User: What surface of bacterial glucosyl-3-phosphoglycerate phosphatase does this antibody Fv cover?

Target: MNHLLTLDQLANRYFIMRHGQSLANLQQVIVSHPQNGVDAYGLSEQGVTQVRESVQSSSRLDSKLLIVSSDFKRARESAQIAGELLGSSNPLQFDERLRERNFGEWELTPDSAYPLIWAGDEINPDNDEKGVESPNQVMARVTALVCEYEEKISGVTMLLISHGDALQILQTAFSKQCASEHRRQQHLETAEIRALSLSKNIC

Starting Fv: VH: QVQLQQPGAELVMPGASVKLSCKASGYTFTKDKMHWVKQRPGEGLEWIGEINTRTDYVNDNQKFKGKATLTVDKSSSTAYMQLSSLTSEDSAVYYCARKSDALPFGSGLGYWGQGTSVTVSS VL: DIQMTQSPSSLSASLGGKVTITCKASQDIEQDLAWYQHKPGKGPRLLIHYANRLEPGIPSRFSGSGSGRDYSFSISNLEPVDIATYYCLQEEELHTFGAGTKLELK

Predicted structure:
């Protein structure tokens, strides 16, 4: 369910950042389960550099932002770097709804499996083969988070720090497109910061 | 109250350098970036660049690379812009500016200095 | 670099009238656009941020709208104090001012 469909406009400004290059990226392995990702597979040295450069070059973020991050180590470390460099006055917040899409039985297998999984997603947004969390399931939790903040605060710049599939699906939700369309969103690179705009309903 | 204090005028010779100051008060200096803007007589506003007052990181307009150097002195809450190799094209009013506190987000420079008028003449 | 095309370069209008100024960006700037009033001998004054949100203390006769690449700014019920030059500023990628619009009274 896309919880954003009930919104005509946003009370807050949303930016997303994919975590920097991680040890999972270097090892070319899928790390999507909390047992593996919360306490292991942090940022590589290059990942730290990517996050520093991306955050420092951003002209649109300032110390008054609210950072909400996945609690996976690679995202948490990215959030810690961002908060330090921006001099964030708000404490970092962590939310499990920003965790990476759970890839089920593909956990700890080569990331060369992603194109196969994504091909299935294009046909069926409820694709849950081999225990994979479906695009619709991811969309429901990431949009629920945004709607919660839309209800409880306003006038805040937010930086949501998360993962590849979770953020591709979140972008799809902001465009008010079906969850099966997540690979049609512009690819979000590691440590890339991107502004999100809510698509207006056509008249 | 946020205030950005700039000297009123500088008269300088062609080929010289000048260092313009912007003294900030009424807020925590390292909390917000400082921007610089140029306006030539009879012309529009032109953004020069911004400096992160906490990290010293500079994002600038490519047109001013090699011309303008942005720095800060955190101990005096003062931002500086040095203009080098001055020509008549550099005769302008130079403003410092900071983002508005009242804005939840977006693109608003709400606090401005009164500007320093730089005149380059022989 | 994002380019901003501001139109018109000058306007003449009557007291109590309405004027509209436009800015077109070379790419989508996602409403990261502000409008400024600038009078000789003073620093610029922020009127509107994020395309359509009034700065505190700015009269409601000032308004802004737009999305994507196309933005508009209007002043209703013109007053003598509105004689000034008006600028848009995009902040989506670095910062770019429009060329300005000088407003004069008939």
């Amino acid at each position: 369910m896309n919880h954003l469909l009930t919104l005509d406009q946003l009370a807050n400004r949303y930016f997303i950042m994919r975590h920097g290059q991680s040890l999972a990226n270097l090892q070319q392995v899928i790390v999507s389960h909390p047992q593996n990702g919360v306490d292991a597979y942090g940022l590589s040295e290059q990942g730290v550099t990517q996050v520093r450069e991306s955050v420092q070059s951003s002209s649109r973020l300032d110390s008054k932002l609210l950072i909400v991050s996945s609690d996976f180590k690679r995202a948490r470390e990215s959030a810690q770097i961002a908060g330090e460099l921006l001099g964030s006055s708000n404490p970092l917040q962590f939310d499990e709804r920003l965790r990476e899409r759970n890839f089920g039985e593909w956990e700890l297998t080569p990331d060369s499996a992603y194109p196969l999984i994504w091909a299935g997603d294009e046909i069926n947004p409820d694709n849950d083969e081999k225990g994979v969390e479906s695009p619709n399931q991811v969309m429901a939790r990431v949009t629920a988070l945004v709607c919660e903040y839309e209800e409880k605060i306003s006038g805040v710049t937010m930086l949501l720090i998360s993962h590849g599939d979770a953020l591709q699906i979140l972008q799809t939700a902001f465009s008010k497109q079906c969850a099966s369309e997540h690979r049609r969103q512009q690819h979000l690179e590691t440590a890339e910061i991107r502004a999100l705009s809510l698509s207006k309903n056509i008249c | 109250q946020v205030q950005l204090q700039q000297p009123g005028a500088e008269l300088v010779m062609p080929g010289a350098s000048v260092k313009l100051s912007c003294k900030a008060s009424g807020y925590t200096f390292t909390k917000d970036k400082m921007h610089w803007v140029k306006q030539r007589p009879g012309e529009g506003l032109e953004w020069i660049g911004e400096i992160n007052t906490r990290t010293d990181y500079v994002n600038d307009n490519q047109k001013f690379k090699g011309k303008a150097t942005l720095t800060v002195d955190k101990s005096s809450s003062t931002a500086y812009m040095q203009l080098s190799s001055l020509t008549s094209e550099d005769s302008a009013v130079y403003y410092c500016a900071r983002k508005s506190d009242a804005l939840p987000f977006g693109s608003g420079l709400g606090y401005w200095g009164q500007g320093t008028s730089v005149t380059v003449s022989s | 670099d994002i380019q901003m095309t501001q139109s018109p370069s000058s306007l003449s209008a009557s007291l109590g009238g309405k004027v509209t100024i436009t800015c077109k960006a070379s790419q989508d700037i996602e409403q990261d656009l502000a409008w400024y009033q600038h009078k000789p001998g003073k620093g610029p004054r922020l009127l509107i941020h994020y395309a359509n949100r009034l700065e505190p203390g700015i009269p409601s006769r000032f308004s802004g709208s737009g999305s994507g690449r196309d933005y508009s700014f209007s002043i209703s019920n013109l007053e003598p104090v509105d004689i000034a030059t008006y600028y848009c500023l995009q902040e989506e990628e670095l910062h770019t001012f429009g060329a300005g619009t000088k407003l004069e009274l008939k």

Model: A largely polar patch: the target's Gln56 to Ser63 stretch, flanked by Ala11 to Arg13, Glu84, Gly87 and Gly155. Antibody residues are marked heavy or light, all others are the target's, and numbering is sequential along each chain. Structures and binding changes all come from a model's predictions, not from measurements. The starting Fv is our initial reference.

User: What happens with heavy Tyr57 to His and heavy Asn59 to Ser?

Model: The variant ranks far worse. Tyrosine rests on target Gln56 and asparagine hydrogen-bonds to the Ser57 backbone. Smaller side chains may fall short, but the new pose is too uncertain to tell.

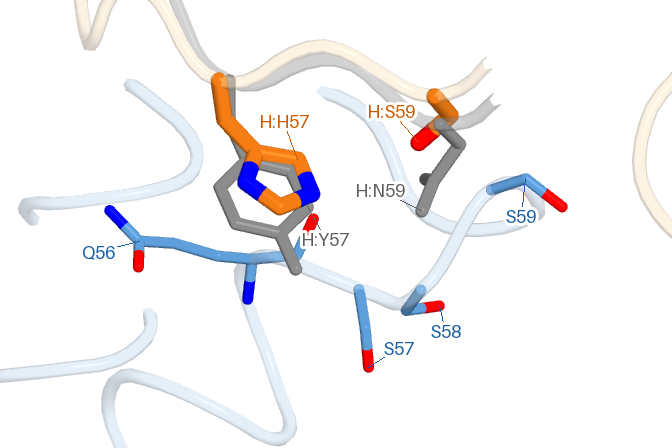
Heavy Tyr57 to His and Asn59 to Ser by target Gln56 to Ser59, with old side chains gray, new ones orange and target residues blue. In every panel, a dashed line is a polar contact in that particular model; the text follows the consensus of the predictions, so the two can differ.

User: And heavy Phe105 to Leu with light Leu94 to Ile?

Model: Predicted binding is reduced. Heavy Leu105 keeps target Asn12 and Arg13 but trades Ala11 for Gly155, while light Ile94 loses a marginal touch on Ser59. Either substitution could be responsible.

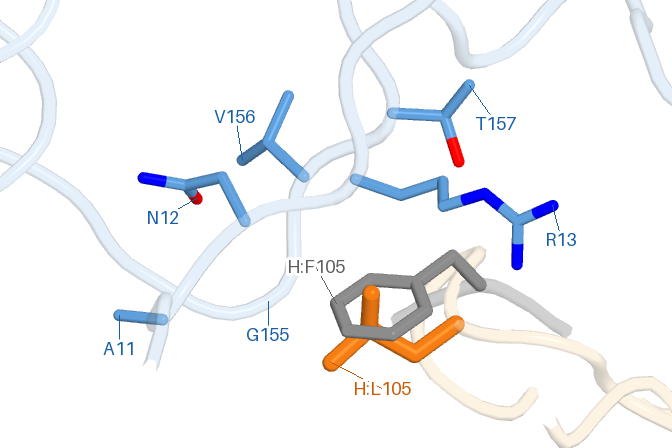
Heavy Phe105 to Leu by target Ala11, Asn12, Arg13 and Gly155.

User: Light Glu92 to Tyr?

Model: It ranks better and becomes the reference. The salt bridge to target Arg60 gives way to packing and a hydrogen bond, while the backbone bond persists. An aromatic face against arginine plausibly outweighs the lost charge pair, though contacts also shift elsewhere.

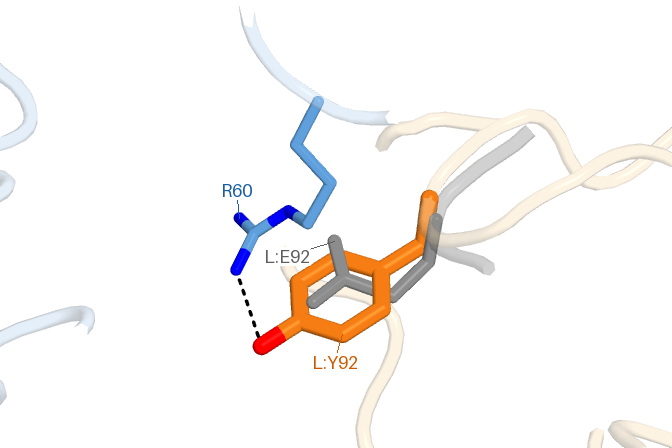
Light Glu92 to Tyr by target Arg60, with the old binder overlaid on the new pose.

User: What about heavy Phe105 to Leu alone?

Model: This is a poorer predicted binder. Phenylalanine covers target Asn12, Arg13, Gly155 and Val156; leucine holds only Arg13 and Gly155. A broad ring seems better at spanning these two segments.

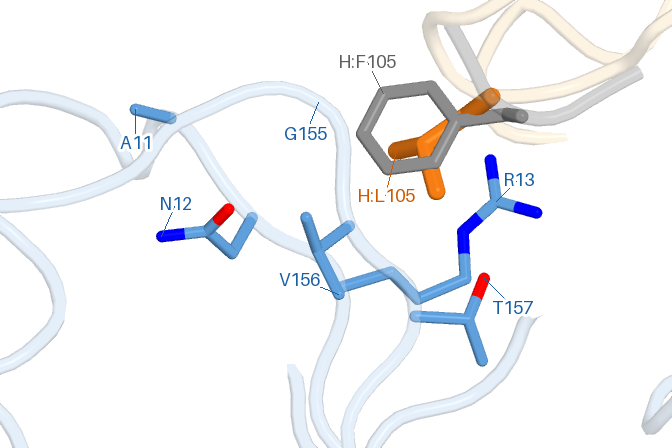
Heavy Phe105 to Leu by target Asn12, Arg13, Gly155 and Val156.

User: Light Glu93 to Asn with light Leu94 to Arg?

Model: Predicted affinity is higher, so both enter the reference. Both old residues only graze target Ser59. Light Asn93 stays peripheral, but light Arg94 makes a backbone hydrogen bond to Ser59, and heavy Lys33, Arg54 and Thr55 gain hydrogen bonds. The Fv may sit more snugly, though neither substitution earns the credit alone.

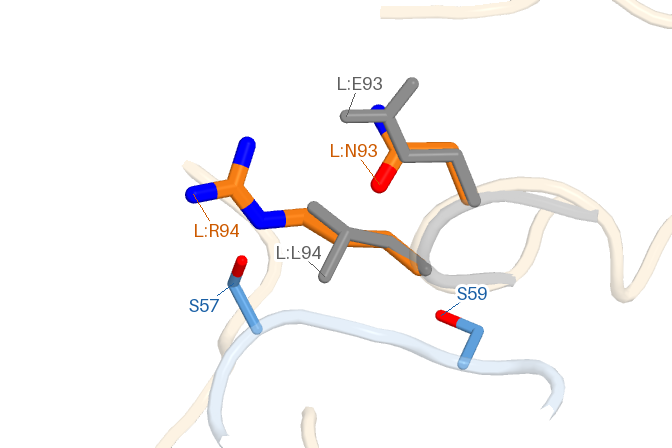
Light Glu93 to Asn and Leu94 to Arg by target Ser57 and Ser59, with the old binder overlaid on the new pose.

User: How do light Asp32 to Glu and light Glu91 to Phe fare?

Model: They rank far worse. Light Asp32 forms salt bridges with target Arg13 and Arg60, while light Glu91 only skirts Ser59 and Arg60. A longer acid or a bulky ring might upset this arrangement, but no reliable pose emerges.

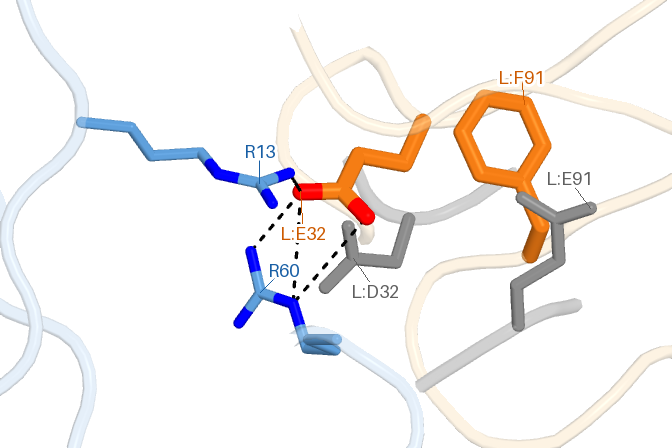
Light Asp32 to Glu and Glu91 to Phe by target Arg13 and Arg60.

User: Heavy Tyr57 to Trp with heavy Ser107 to Met?

Model: Predicted binding is improved, and this becomes the reference. Tryptophan replaces a hydrogen bond to target Glu53 with packing and still covers Gln56. Methionine lies against Arg60, Leu61 and Asp62, where serine has no stable contact. Both probably bury more surface, but their shares are unknown.

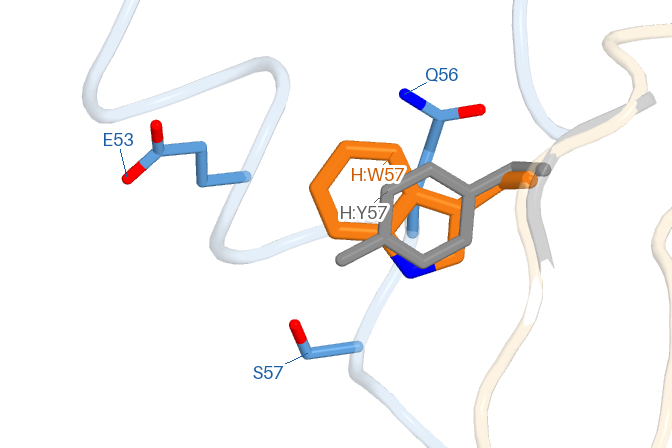
Heavy Tyr57 to Trp by target Glu53, Gln56 and Ser57.

User: Heavy Lys33 to Leu?

Model: It is predicted to be severely damaging. Lysine hydrogen-bonds to the target's Ser58 backbone, whereas leucine finds no lasting partner, and heavy Trp57 slips off Glu53. The site appears to need a long hydrogen-bond donor.

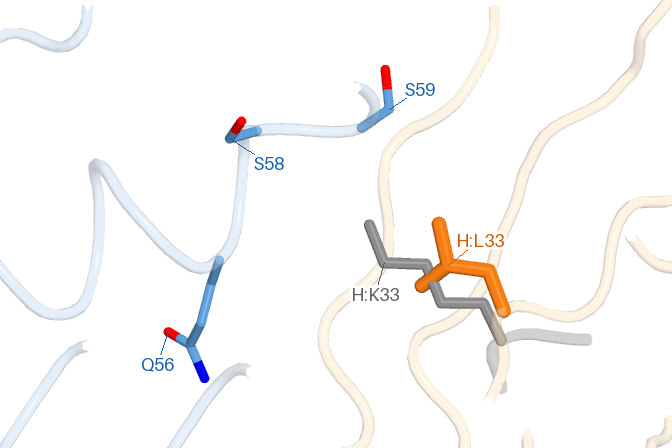
Heavy Lys33 to Leu by target Gln56, Ser58 and Ser59.

User: Light Arg94 to Ser?

Model: Predicted affinity is much lower. The backbone bond to target Ser59 fades to a faint touch, and light Asp32 stops packing against Arg60. Serine has the same backbone atoms, so arginine's side chain presumably helps position the loop.

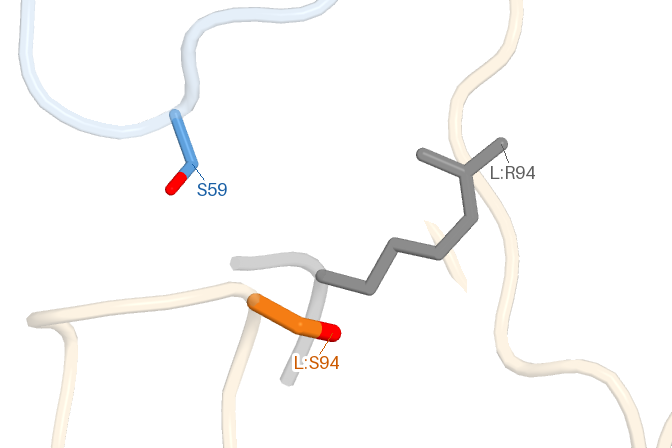
Light Arg94 to Ser by target Ser59.

User: Heavy Pro104 to Lys with light Tyr92 to Gln?

Model: Predicted binding is essentially unchanged, and the reference stays. Like the residues they replace, lysine rests on target Gly155 and glutamine on Arg60. Unless the effects cancel, this suggests light position 92 needs packing more than a ring specifically.

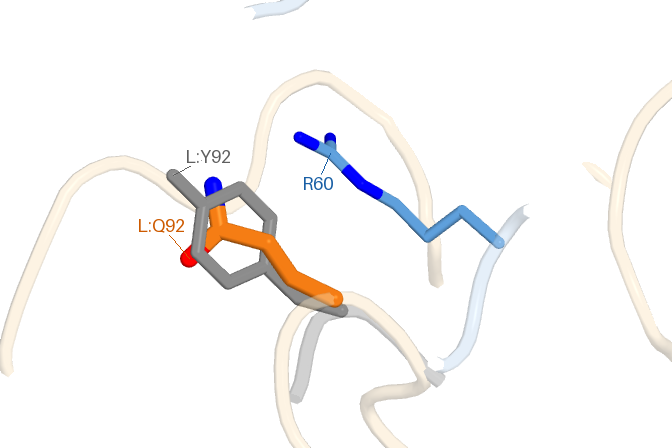
Light Tyr92 to Gln by target Arg60.

User: Heavy Trp57 to Gln?

Model: This is a far poorer predicted binder. Glutamine keeps target Gln56 but loses Glu53, and neighbouring heavy Asn52 and Thr55 lose hydrogen bonds. The large ring probably both covers the helix and steadies its own loop.

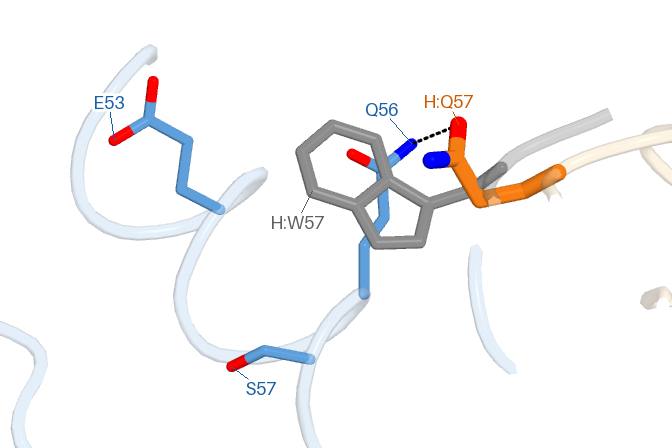
Heavy Trp57 to Gln by target Glu53, Gln56 and Ser57.

User: Heavy Asn52 to His with light Glu30 to Leu?

Model: The pair ranks far worse. In the reference, asparagine bonds to the target's Leu85 backbone and glutamate pairs with Arg60. Leucine cannot form that salt bridge, but without a trustworthy pose the cause stays open.

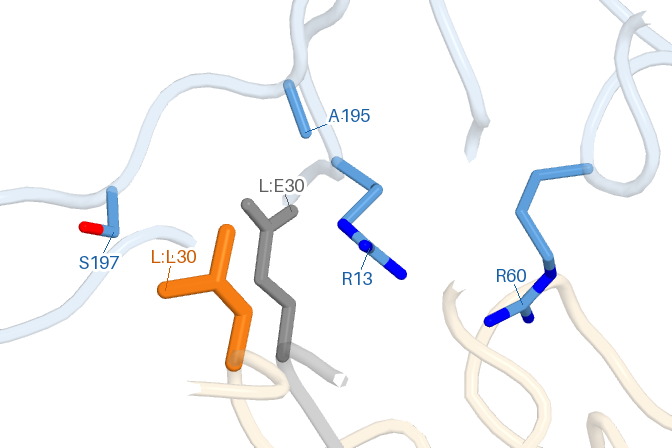
Light Glu30 to Leu by target Arg13, Arg60, Ala195 and Ser197.

User: Heavy Asn59 to Thr with heavy Lys99 to Arg?

Model: Predicted binding is sharply reduced. Arginine preserves lysine's salt bridge and packing with target Asp62, but threonine loses the hydrogen bond to the Gln56 backbone. Heavy Trp57 also leaves Glu53, and light Arg94 loses its Ser59 bond. Threonine's shorter reach is a plausible cause, though arginine's bulk could contribute.

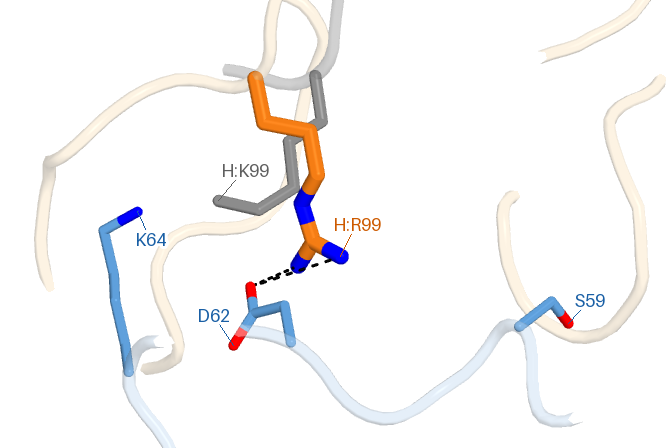
Heavy Lys99 to Arg by target Ser59, Asp62 and Lys64.

User: Heavy Phe105 to Ser?

Model: It ranks worse. The residue leaves target Asn12, Arg13, Gly155 and Val156 for Lys64 and a backbone bond to Thr157, while heavy Lys99 loses its Asp62 salt bridge. As with leucine, a smaller side chain seems unable to replace the ring's coverage.

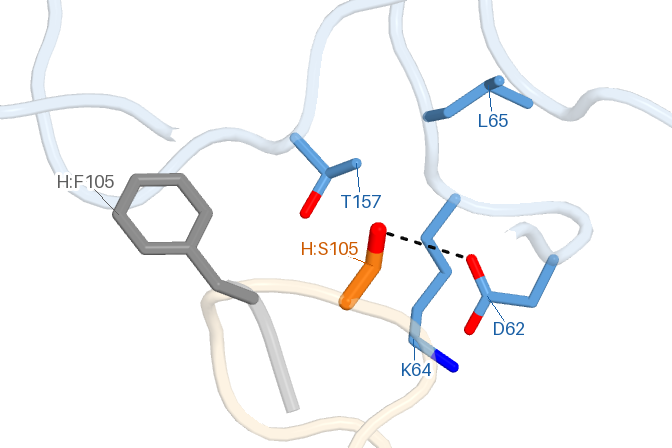
Heavy Phe105 to Ser by target Asp62, Lys64 and Thr157, with the old binder overlaid on the new pose.

User: Heavy Asn52 to Ser with light Tyr50 to Thr?

Model: Predicted affinity is lower. Asparagine's bond to the target's Leu85 backbone and tyrosine's packing against Arg13 both disappear. The replacements look too short, though their costs cannot be separated.

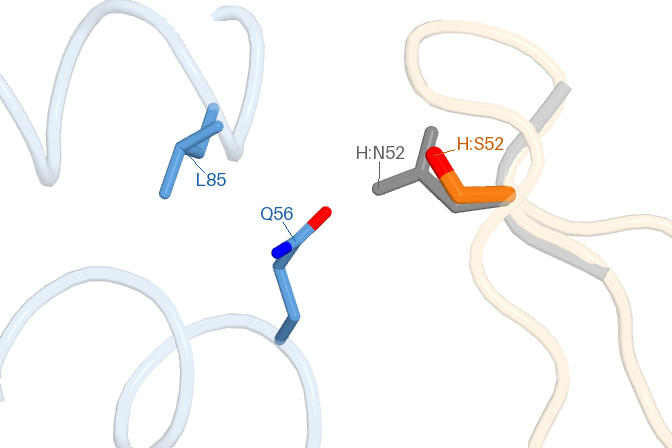
Heavy Asn52 to Ser by target Gln56 and Leu85.

User: Light Glu91 to Leu?

Model: It is predicted to be tolerated, with no clear gain, so the reference stands. Both residues merely brush target Ser59 and Arg60, suggesting that this charge matters little.

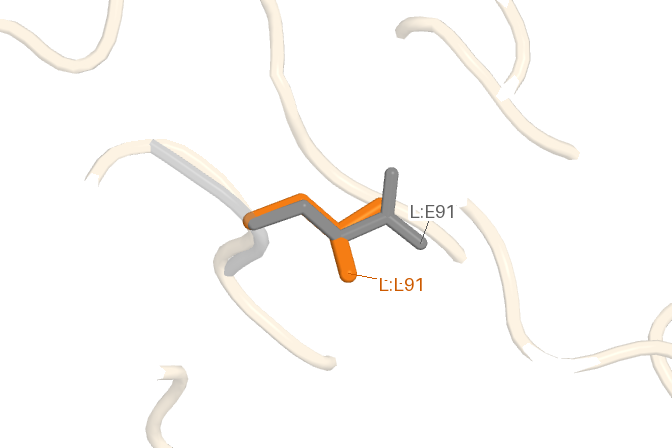
Light Glu91 to Leu, with no target residue near enough to draw.

User: Which design is best overall, and what does this target want?

Model: The best carries heavy Tyr57 to Trp and Ser107 to Met, plus light Glu92 to Tyr, Glu93 to Asn and Leu94 to Arg. It ranks far better than the start, with a confidently modelled interface.

Its sequence is: VH: QVQLQQPGAELVMPGASVKLSCKASGYTFTKDKMHWVKQRPGEGLEWIGEINTRTDWVNDNQKFKGKATLTVDKSSSTAYMQLSSLTSEDSAVYYCARKSDALPFGMGLGYWGQGTSVTVSS VL: DIQMTQSPSSLSASLGGKVTITCKASQDIEQDLAWYQHKPGKGPRLLIHYANRLEPGIPSRFSGSGSGRDYSFSISNLEPVDIATYYCLQEYNRHTFGAGTKLELK

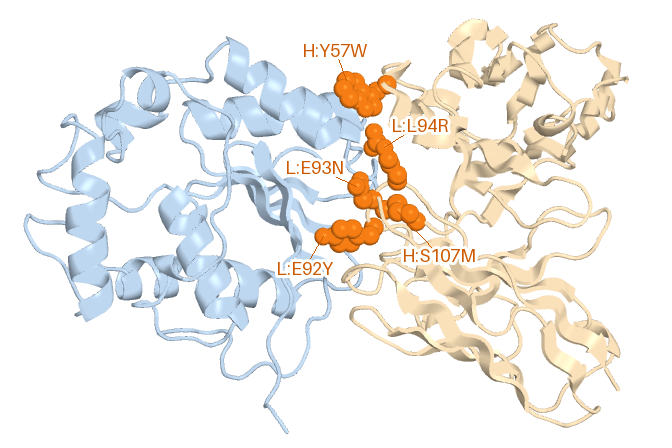
The final complex, with the target pale blue, the binder pale orange and side chains that differ from the start as orange spheres.

The predictions favor large rings at the edges of the patch: heavy Trp57 over target Glu53 and Gln56, and heavy Phe105 across Asn12, Arg13, Gly155 and Val156. In between, they favor heavy Lys33 donating to the Ser58 backbone, light Arg94 at Ser59, and an uncharged side chain such as light Tyr92 against Arg60.

Evidence from paired substitutions is less direct, but supports heavy Met107 along Arg60 to Asp62, acidic light Glu30 and Asp32 beside the target's arginines, light Tyr50 on Arg13, and heavy Asn52 and Asn59 bonding to target backbone. Heavy Lys99 supplies a positive partner for Asp62. Light position 91 and perhaps heavy position 104 leave room for variation.

The predictions argue against shrinking the heavy-chain rings, shortening light Arg94, or replacing side chains that hydrogen-bond to the target's backbone with hydrophobic or shorter ones.